The nanobody covered a largely hydrophobic patch on a bacterial DUF4160 domain-containing protein: one face of a helix, an isoleucine-rich strand, and loops that bring polar and charged groups to the site. All structures here were predicted, and every outcome came from scoring their interfaces rather than from a measurement.

Target sequence: MPKLFEYLGIIIMFYSNEHEPIHVHGKFQGMESKAELIIIDGKLVDILIKEVRGKRPLEPAKQKDFKEFVAAFSDQIIQRWIDYFVYHKSITCIHIEGRVKR

Starting nanobody: EVQLVESGGGVVQPGGSLRLSCAASGFISSALVSYWYRQAAGIERELIASIIYTGKIRYADSVKGRFTISRDNSENTMYLQMNSLRAEDTGLYYCVKIYQNRARGGRVQKVWGQGTLVTVSS

The two are predicted to dock like this:
Amino acid sequence: MPKLFEYLGIIIMFYSNEHEPIHVHGKFQGMESKAELIIIDGKLVDILIKEVRGKRPLEPAKQKDFKEFVAAFSDQIIQRWIDYFVYHKSITCIHIEGRVKR
Amino acid sequence: EVQLVESGGGVVQPGGSLRLSCAASGFISSALVSYWYRQAAGIERELIASIIYTGKIRYADSVKGRFTISRDNSENTMYLQMNSLRAEDTGLYYCVKIYQNRARGGRVQKVWGQGTLVTVSS
């Protein structure tokens, strides 16, 4: 599955074959959480952090970093979802330097 | 459950025009992508025109400048205006919508109709 971003050591990627909701996984040092993105009328209305079956969730500080990143980059994540699953384009991982702003 | 019904196909001479319609059976407030694809005999499906949730439109090179995708303000009906039609445009045309289904926990669903036939022949 394609890696989308690397942010503060967290690898953010799709797992297309597992789920129908738009989601990304955040992986860090063997721990993993997922974020589901809810879009209504072209707007992000919610981000739901969920556990991944069989994986330890990200520790609180990293989970906060992950959720903040997903909120800040939600449009780019959704565009890459469309590019990958609808347009069948390949995805290049982007390494994000520094912290995203709220 | 949302259903899509395509209409507007038919037989037309080269250089002619057709307007395809795609009516949705219910309101879709969470559409992510709406697009047209076509299928000719023995050829893989081709995504020819799309509108994404931001309103951005994209066309395949094969139809750019000749086809125009649009939708009404309610987003229940999508259109494909096809101008300057050519023999190679002959095929079965499908509309597709990808949306988040709130009644199913936000799951992404893809729906499409049975298609409408476009035949371009002299």

Numbering runs sequentially along each chain, not by an antibody scheme. At the start, binder residues Val33, Leu47, Ile52, Tyr53 and Ile98 lay against the target's helical residues Ile78, Trp81, Ile82, Val86 and Tyr87. CDR1 reached target Asp41, while CDR3 hydrogen-bonded to the backbone of target Glu20, Leu37 and Ile39. A script chose each swap and applied it to the current lead, the best design up to that point.

## Step 1: Position 108

With Val108→His in CDR3, computed binding went down, and the starting design remained the current lead. Valine had rested against target Pro21 and Trp81. Histidine still hydrogen-bonded to the backbone of target Glu20 but traded Trp81 for Ile22, and binder Ser29 lost its backbone bond to target Asp41. A polar ring may suit this hydrophobic spot less well, despite a new salt bridge elsewhere between binder Arg58 and target Asp83.

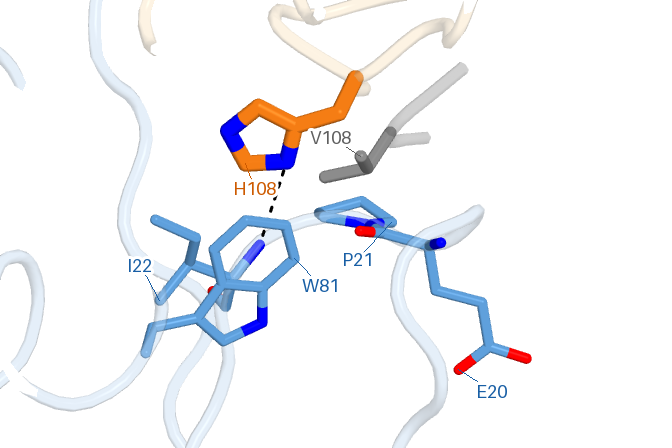
Val108→His is shown with the old side chain in gray, the new one in orange, and target Glu20, Pro21, Ile22 and Trp81 in blue. Only one of the repeated predictions is pictured each time, with dashes for its possible hydrogen bonds; some don't hold up in repeat predictions, and the text doesn't count them.

## Step 2: Position 58

Arg58→Tyr in CDR2 was predicted to be neutral and was not kept. Arginine had leaned on target Tyr87 while holding its positive charge near target Lys89. Tyrosine preserved the contact and removed the charge, which suggests that the apparent repulsion had cost little.

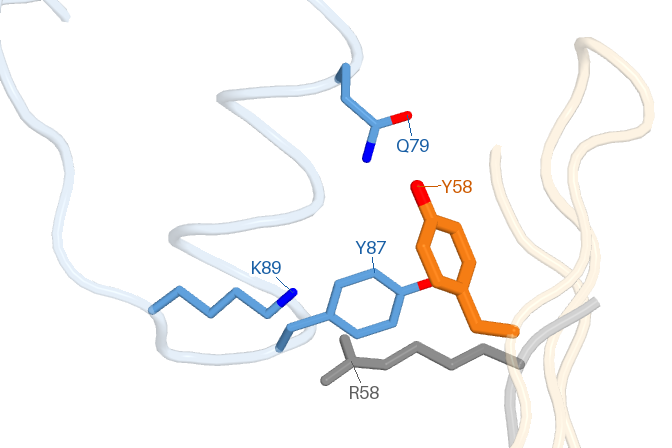
Arg58→Tyr appears with target Gln79, Tyr87 and Lys89.

## Step 3: Position 107

Arg107→His in CDR3 scored about level with the current lead, which stayed in place. Arginine had only brushed target Glu20 and Pro21. Histidine settled more closely against the proline ring, but that contact apparently added little.

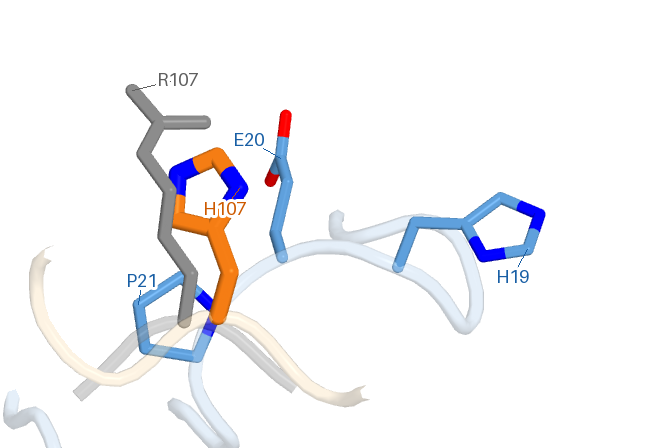
Target His19, Glu20 and Pro21 are drawn beside Arg107→His.

## Step 4: Position 58

Arg58→Leu left computed binding essentially unchanged and was set aside. Leucine maintained the contact with target Tyr87 without placing a charge near target Lys89. As with tyrosine, an uncharged side chain could stand in for arginine but brought no advantage.

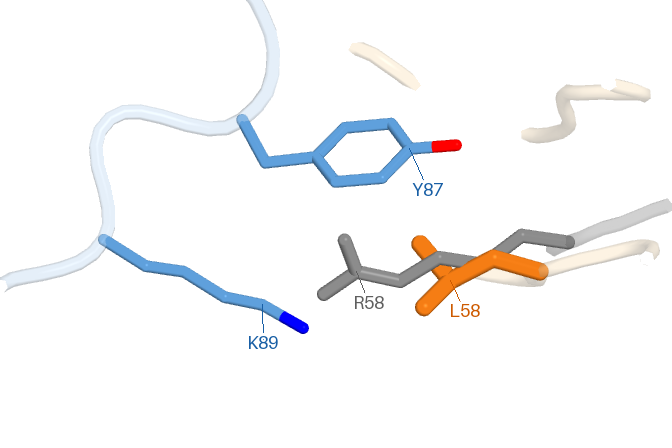
Arg58→Leu is shown next to target Tyr87 and Lys89.

## Step 5: Position 107

Arg107→Glu ranked higher and became the current lead. Where arginine had hardly engaged the target loop, glutamate hydrogen-bonded to its His19 and lay against both His19 and Glu20. Neighboring binder Val108 also picked up target Ile22. A carboxylate is a good partner for a histidine ring, so the new bond plausibly helped, even with an acidic target residue alongside.

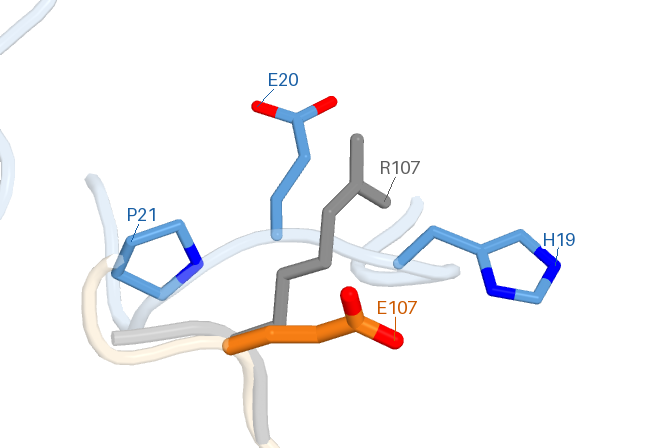
The close-up shows Arg107→Glu with target His19, Glu20 and Pro21.

## Step 6: Position 58

Arg58→Trp scored far below the current lead and was discarded. Unlike arginine, tryptophan only grazed target Tyr87. Other contacts disappeared too: binder Tyr53 with target Ile82, binder Glu107 with target Glu20, and binder Val108 with target Ile22. The bulky indole probably fitted poorly and disturbed the wider interface.

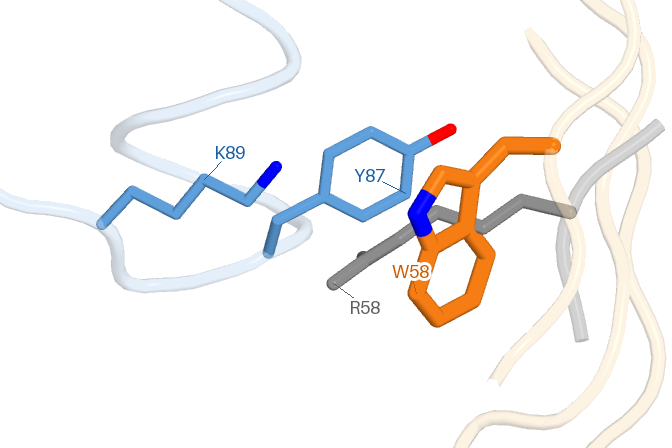
Target Tyr87 and Lys89 accompany the Arg58→Trp swap.

## Step 7: Position 107

Glu107→Tyr was inferior by the score, so glutamate stayed. Tyrosine lay against target Glu20 and Pro21 but gave up the hydrogen bond to target His19. Binder Val108 switched its backbone bond from target Glu20 to His19 and lost target Ile22. Together with the histidine result, this suggests that a ring against the proline was no substitute for glutamate's polar interaction.

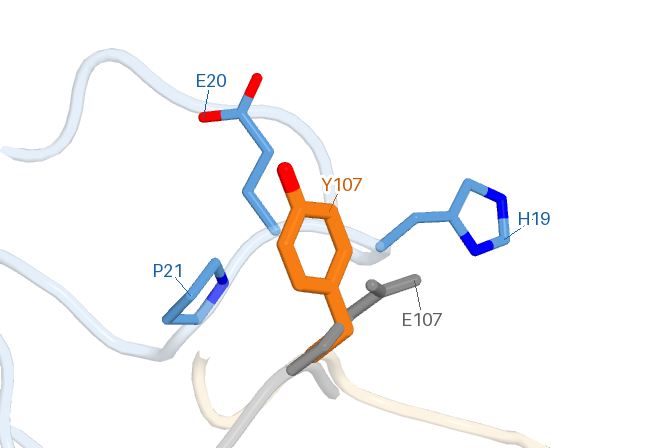
Glu107→Tyr is drawn with target His19, Glu20 and Pro21.

## Step 8: Position 108

Val108→Gly sent computed binding sharply down and was dropped. Removing the side chain erased its contacts with target Pro21, Ile22 and Trp81, and the backbone bond moved from target Glu20 to His19. Binder Glu107 and Tyr53 also lost their hydrogen bonds to target His19 and Asp75, respectively. Valine likely both filled a hydrophobic space and restrained CDR3 in a way that flexible glycine could not.

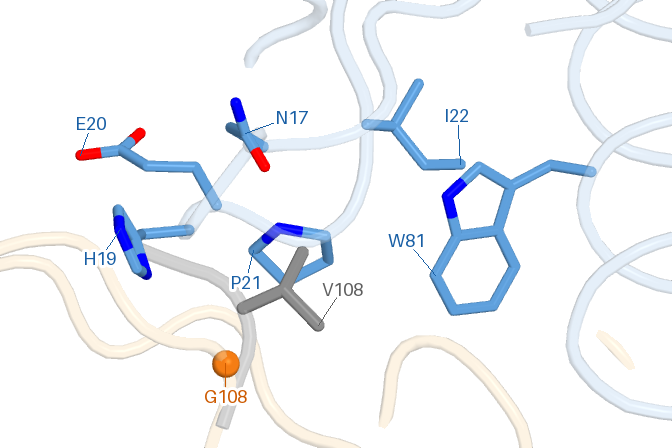
Val108→Gly appears among target Asn17, His19, Glu20, Pro21, Ile22 and Trp81.

## Step 9: Position 58

Arg58→Leu, now tried with Glu107 present, was again predicted to be neutral, and arginine was retained. Leucine took over the contact with target Tyr87 as before. Removing the like charge near target Lys89 thus made no clear difference in either background.

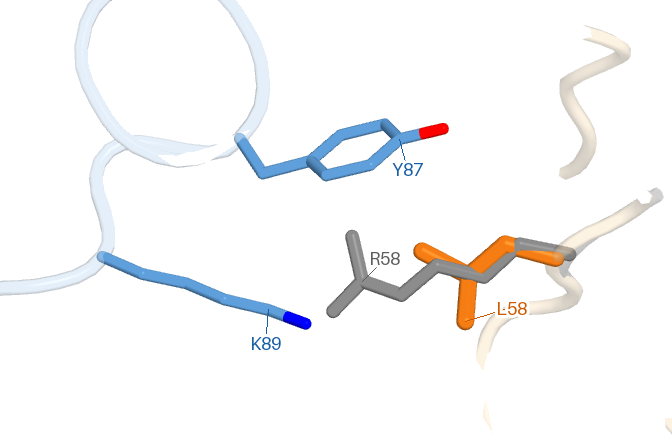
Arg58→Leu is pictured with target Tyr87 and Lys89.

## Step 10: Position 30

Computed binding went up with Ser30→Arg in CDR1, and the current lead now carried Ser30→Arg + Arg107→Glu. Serine had made only glancing contact with target Ile39 and Asp41, whereas arginine lay against Asp41 and formed a backbone hydrogen bond with it. Elsewhere, binder Ser50 drew closer to target Tyr87, and binder Gln100 replaced Val108 against target Ile22. No salt bridge appeared, so closer fit, perhaps aided by general charge attraction, is the likelier explanation.

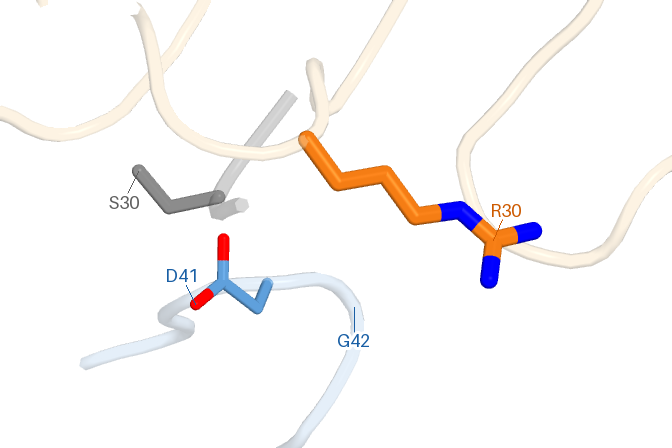
Ser30→Arg is shown with target Asp41 and Gly42, the old binder laid onto the new pose.

## Step 11: Position 50

Ser50→Ala in CDR2 ranked alongside the current lead and was not adopted. Alanine still touched target Tyr87 but lacked the hydroxyl that had hydrogen-bonded to it. The backbone bond between binder Arg30 and target Asp41 also vanished, so neither bond seems to have been essential.

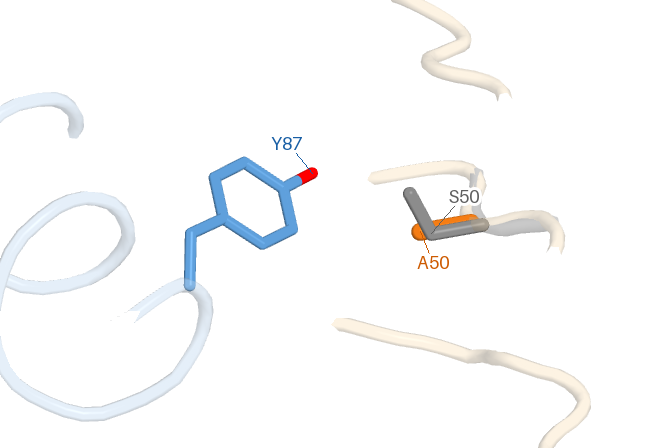
Ser50→Ala is drawn beside target Tyr87.

## Step 12: Position 30

Arg30→Lys made no appreciable difference to computed binding, and arginine stayed. Lysine reproduced both the contact and the backbone hydrogen bond with target Asp41. Either long, positively charged side chain appeared to serve beside this acidic loop.

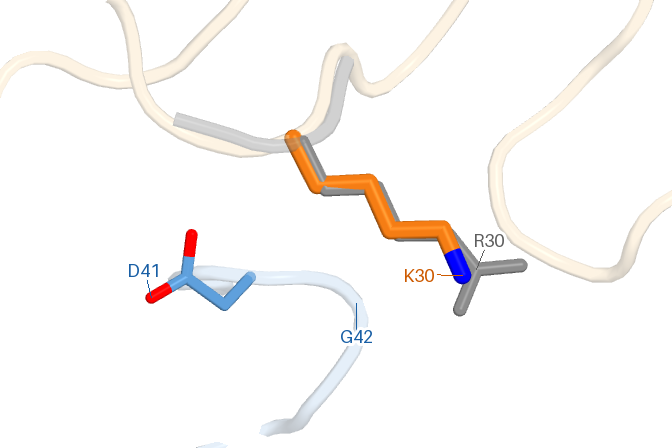
Target Asp41 and Gly42 are shown with Arg30→Lys.

## Step 13: Position 53

Tyr53→His in CDR2 was on a par with the current lead by the score and was not carried forward. Tyrosine had covered target Gly42, Ile78 and Ile82, while the smaller ring kept only Gly42. Binder Leu32 meanwhile left target Ile39 and gained Trp81 and Ile82, which may have made up for the lost helix contacts.

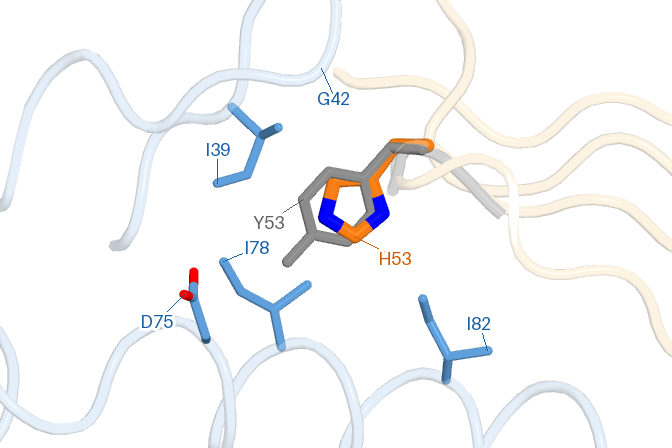
Tyr53→His appears with target Ile39, Gly42, Asp75, Ile78 and Ile82.

## Step 14: Position 32

Leu32→Trp in CDR1 was predicted to be strongly deleterious and was rejected. Tryptophan kept leucine's contacts with target Ile22 and Ile39 and added Ile78 and Trp81. However, binder Gln100 lost target Ile22, and binder Val108 lost its backbone bond to target Glu20. The large ring may have crowded the middle of the interface and displaced CDR3, so touching more residues did not mean fitting better.

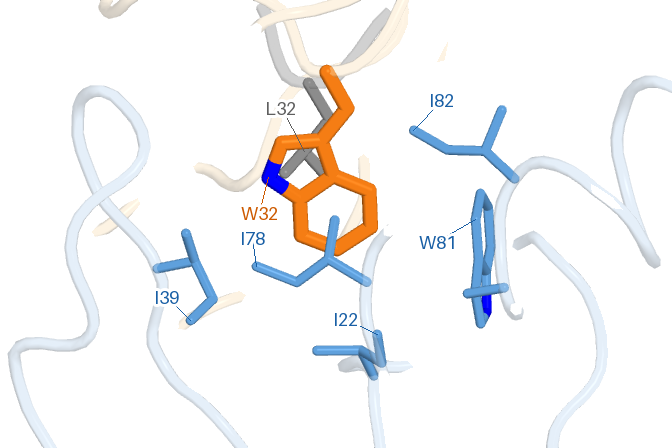
Leu32→Trp is shown among target Ile22, Ile39, Ile78, Trp81 and Ile82.

## Step 15: Position 58

Arg58→Trp, this time with Arg30 present, ranked lower and was left out. Tryptophan again reduced a solid contact with target Tyr87 to a marginal one, although binder Val108 regained target Ile22. The penalty was smaller than in step 6, possibly because the losses did not spread to other positions.

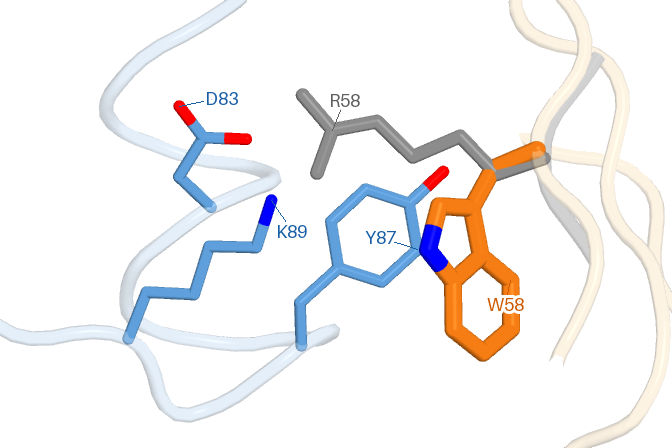
Arg58→Trp is pictured beside target Asp83, Tyr87 and Lys89.

## Step 16: Position 29

Ser29→Asn in CDR1 scored about the same as the current lead and was passed over. By this stage serine only skimmed target Asp41, without the backbone bond it had made at the start. Asparagine, another small polar residue, did no more.

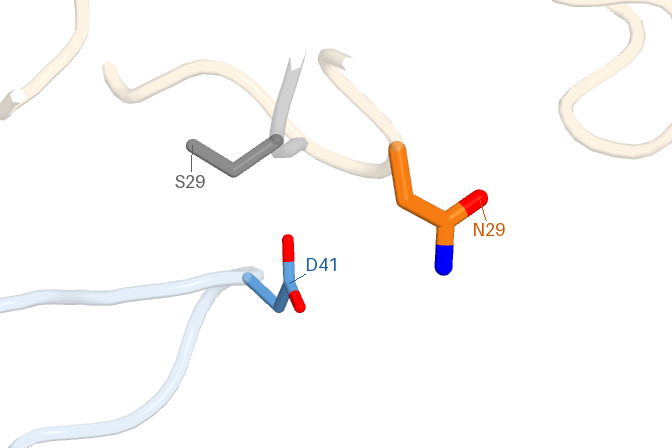
Ser29→Asn is drawn with target Asp41, the old binder superimposed on the new pose.

## Step 17: Position 53

Tyr53→Val was far inferior by the score, so tyrosine remained. Valine kept the contact with target Gly42 but lost Ile78 and Ile82. Histidine had lost the same contacts without penalty, so that loss alone cannot explain the drop. A flat ring may matter here, or the difference may lie in the compensating shift of binder Leu32, which did not occur with valine.

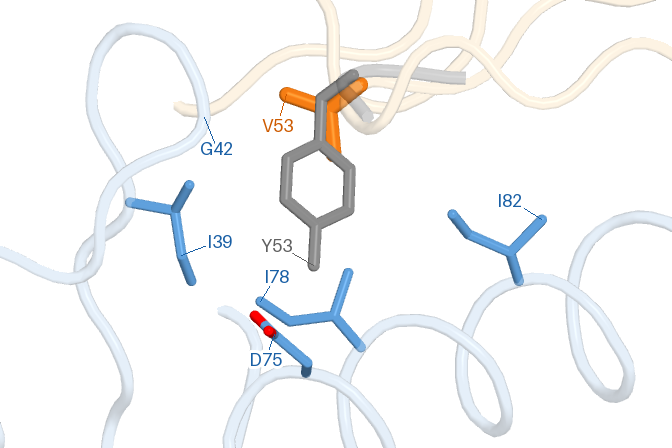
Target Ile39, Gly42, Asp75, Ile78 and Ile82 are drawn with Tyr53→Val.

## Step 18: Position 106

Gly106→Tyr in CDR3 scored below the current lead and was not kept. Glycine had scarcely met target Pro21 and Ile38, whereas tyrosine lay on target Ile38 and Ile40. In exchange, binder Arg102 lost target Ile40, binder Gln100 lost target Ile22, and binder Arg30 lost its bond to target Asp41. The ring perhaps competed for surface already covered, or the loop needed glycine's backbone freedom.

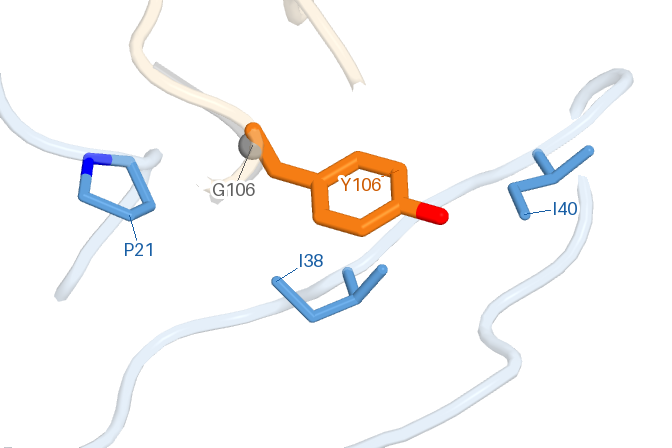
Gly106→Tyr appears beside target Pro21, Ile38 and Ile40.

## Step 19: Position 29

Ser29→Phe was predicted to be beneficial and joined the current lead. Phenylalanine only grazed target Asp41, just as serine and asparagine had, so the contacts do not explain the gain.

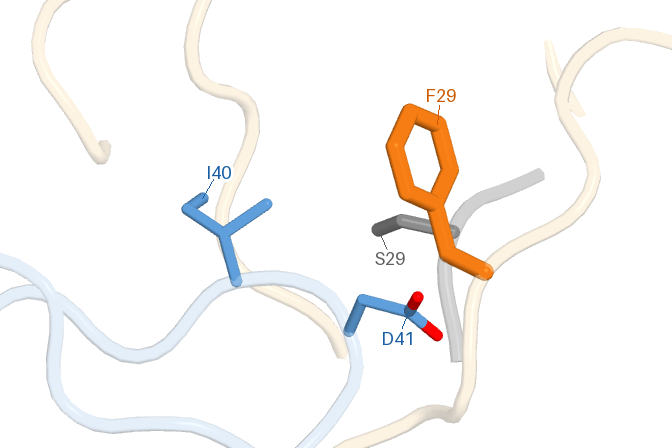
Ser29→Phe is shown with target Ile40 and Asp41.

## The resulting design

The best design overall carried Ser29→Phe + Ser30→Arg + Arg107→Glu. It ranked far higher than the starting nanobody, and its interface was predicted with confidence.

Final sequence: EVQLVESGGGVVQPGGSLRLSCAASGFIFRALVSYWYRQAAGIERELIASIIYTGKIRYADSVKGRFTISRDNSENTMYLQMNSLRAEDTGLYYCVKIYQNRARGGEVQKVWGQGTLVTVSS

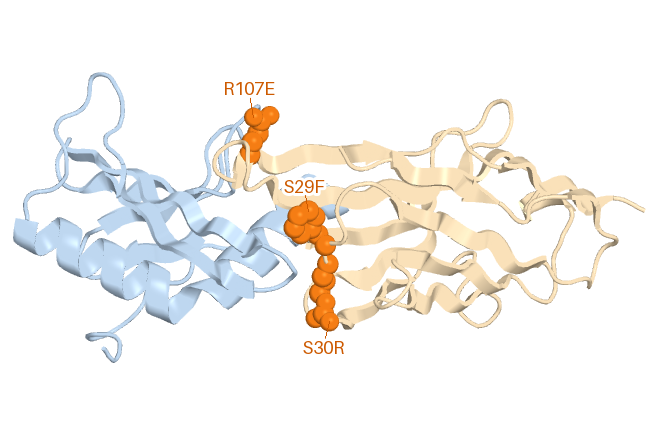
The whole final complex is shown with the target in pale blue, the binder in pale orange, and the side chains that differ from the start as orange spheres.

## What the predictions favored

The predictions favored keeping the hydrophobic center at its original size. Binder Leu32 lay against target Ile22, Ile39, Trp81 and Ile82, and binder Val108 against target Pro21 and Trp81, both apparently best served by modest aliphatic side chains. Binder position 53 did best with a ring, either tyrosine or histidine. Binder Val33, Tyr35, Leu47, Ile52 and Ile98 also covered the helix, while Gln100 hydrogen-bonded to the strand backbone and Arg102 rested on target Ile40, but none of these was varied.

The predicted gains came beside the target's loops. Binder position 30 favored arginine or lysine next to target Asp41, and position 29 favored phenylalanine for reasons that remained unclear. Position 107 favored glutamate next to target His19, although the final model kept that contact without the hydrogen bond. Against target Tyr87, binder position 58 accepted arginine, leucine or tyrosine, and position 50 accepted serine or alanine.

The binder swaps to avoid, by these predictions, were tryptophan at 32 or 58, valine at 53, tyrosine at 106 or in place of Glu107, and glycine or histidine at 108.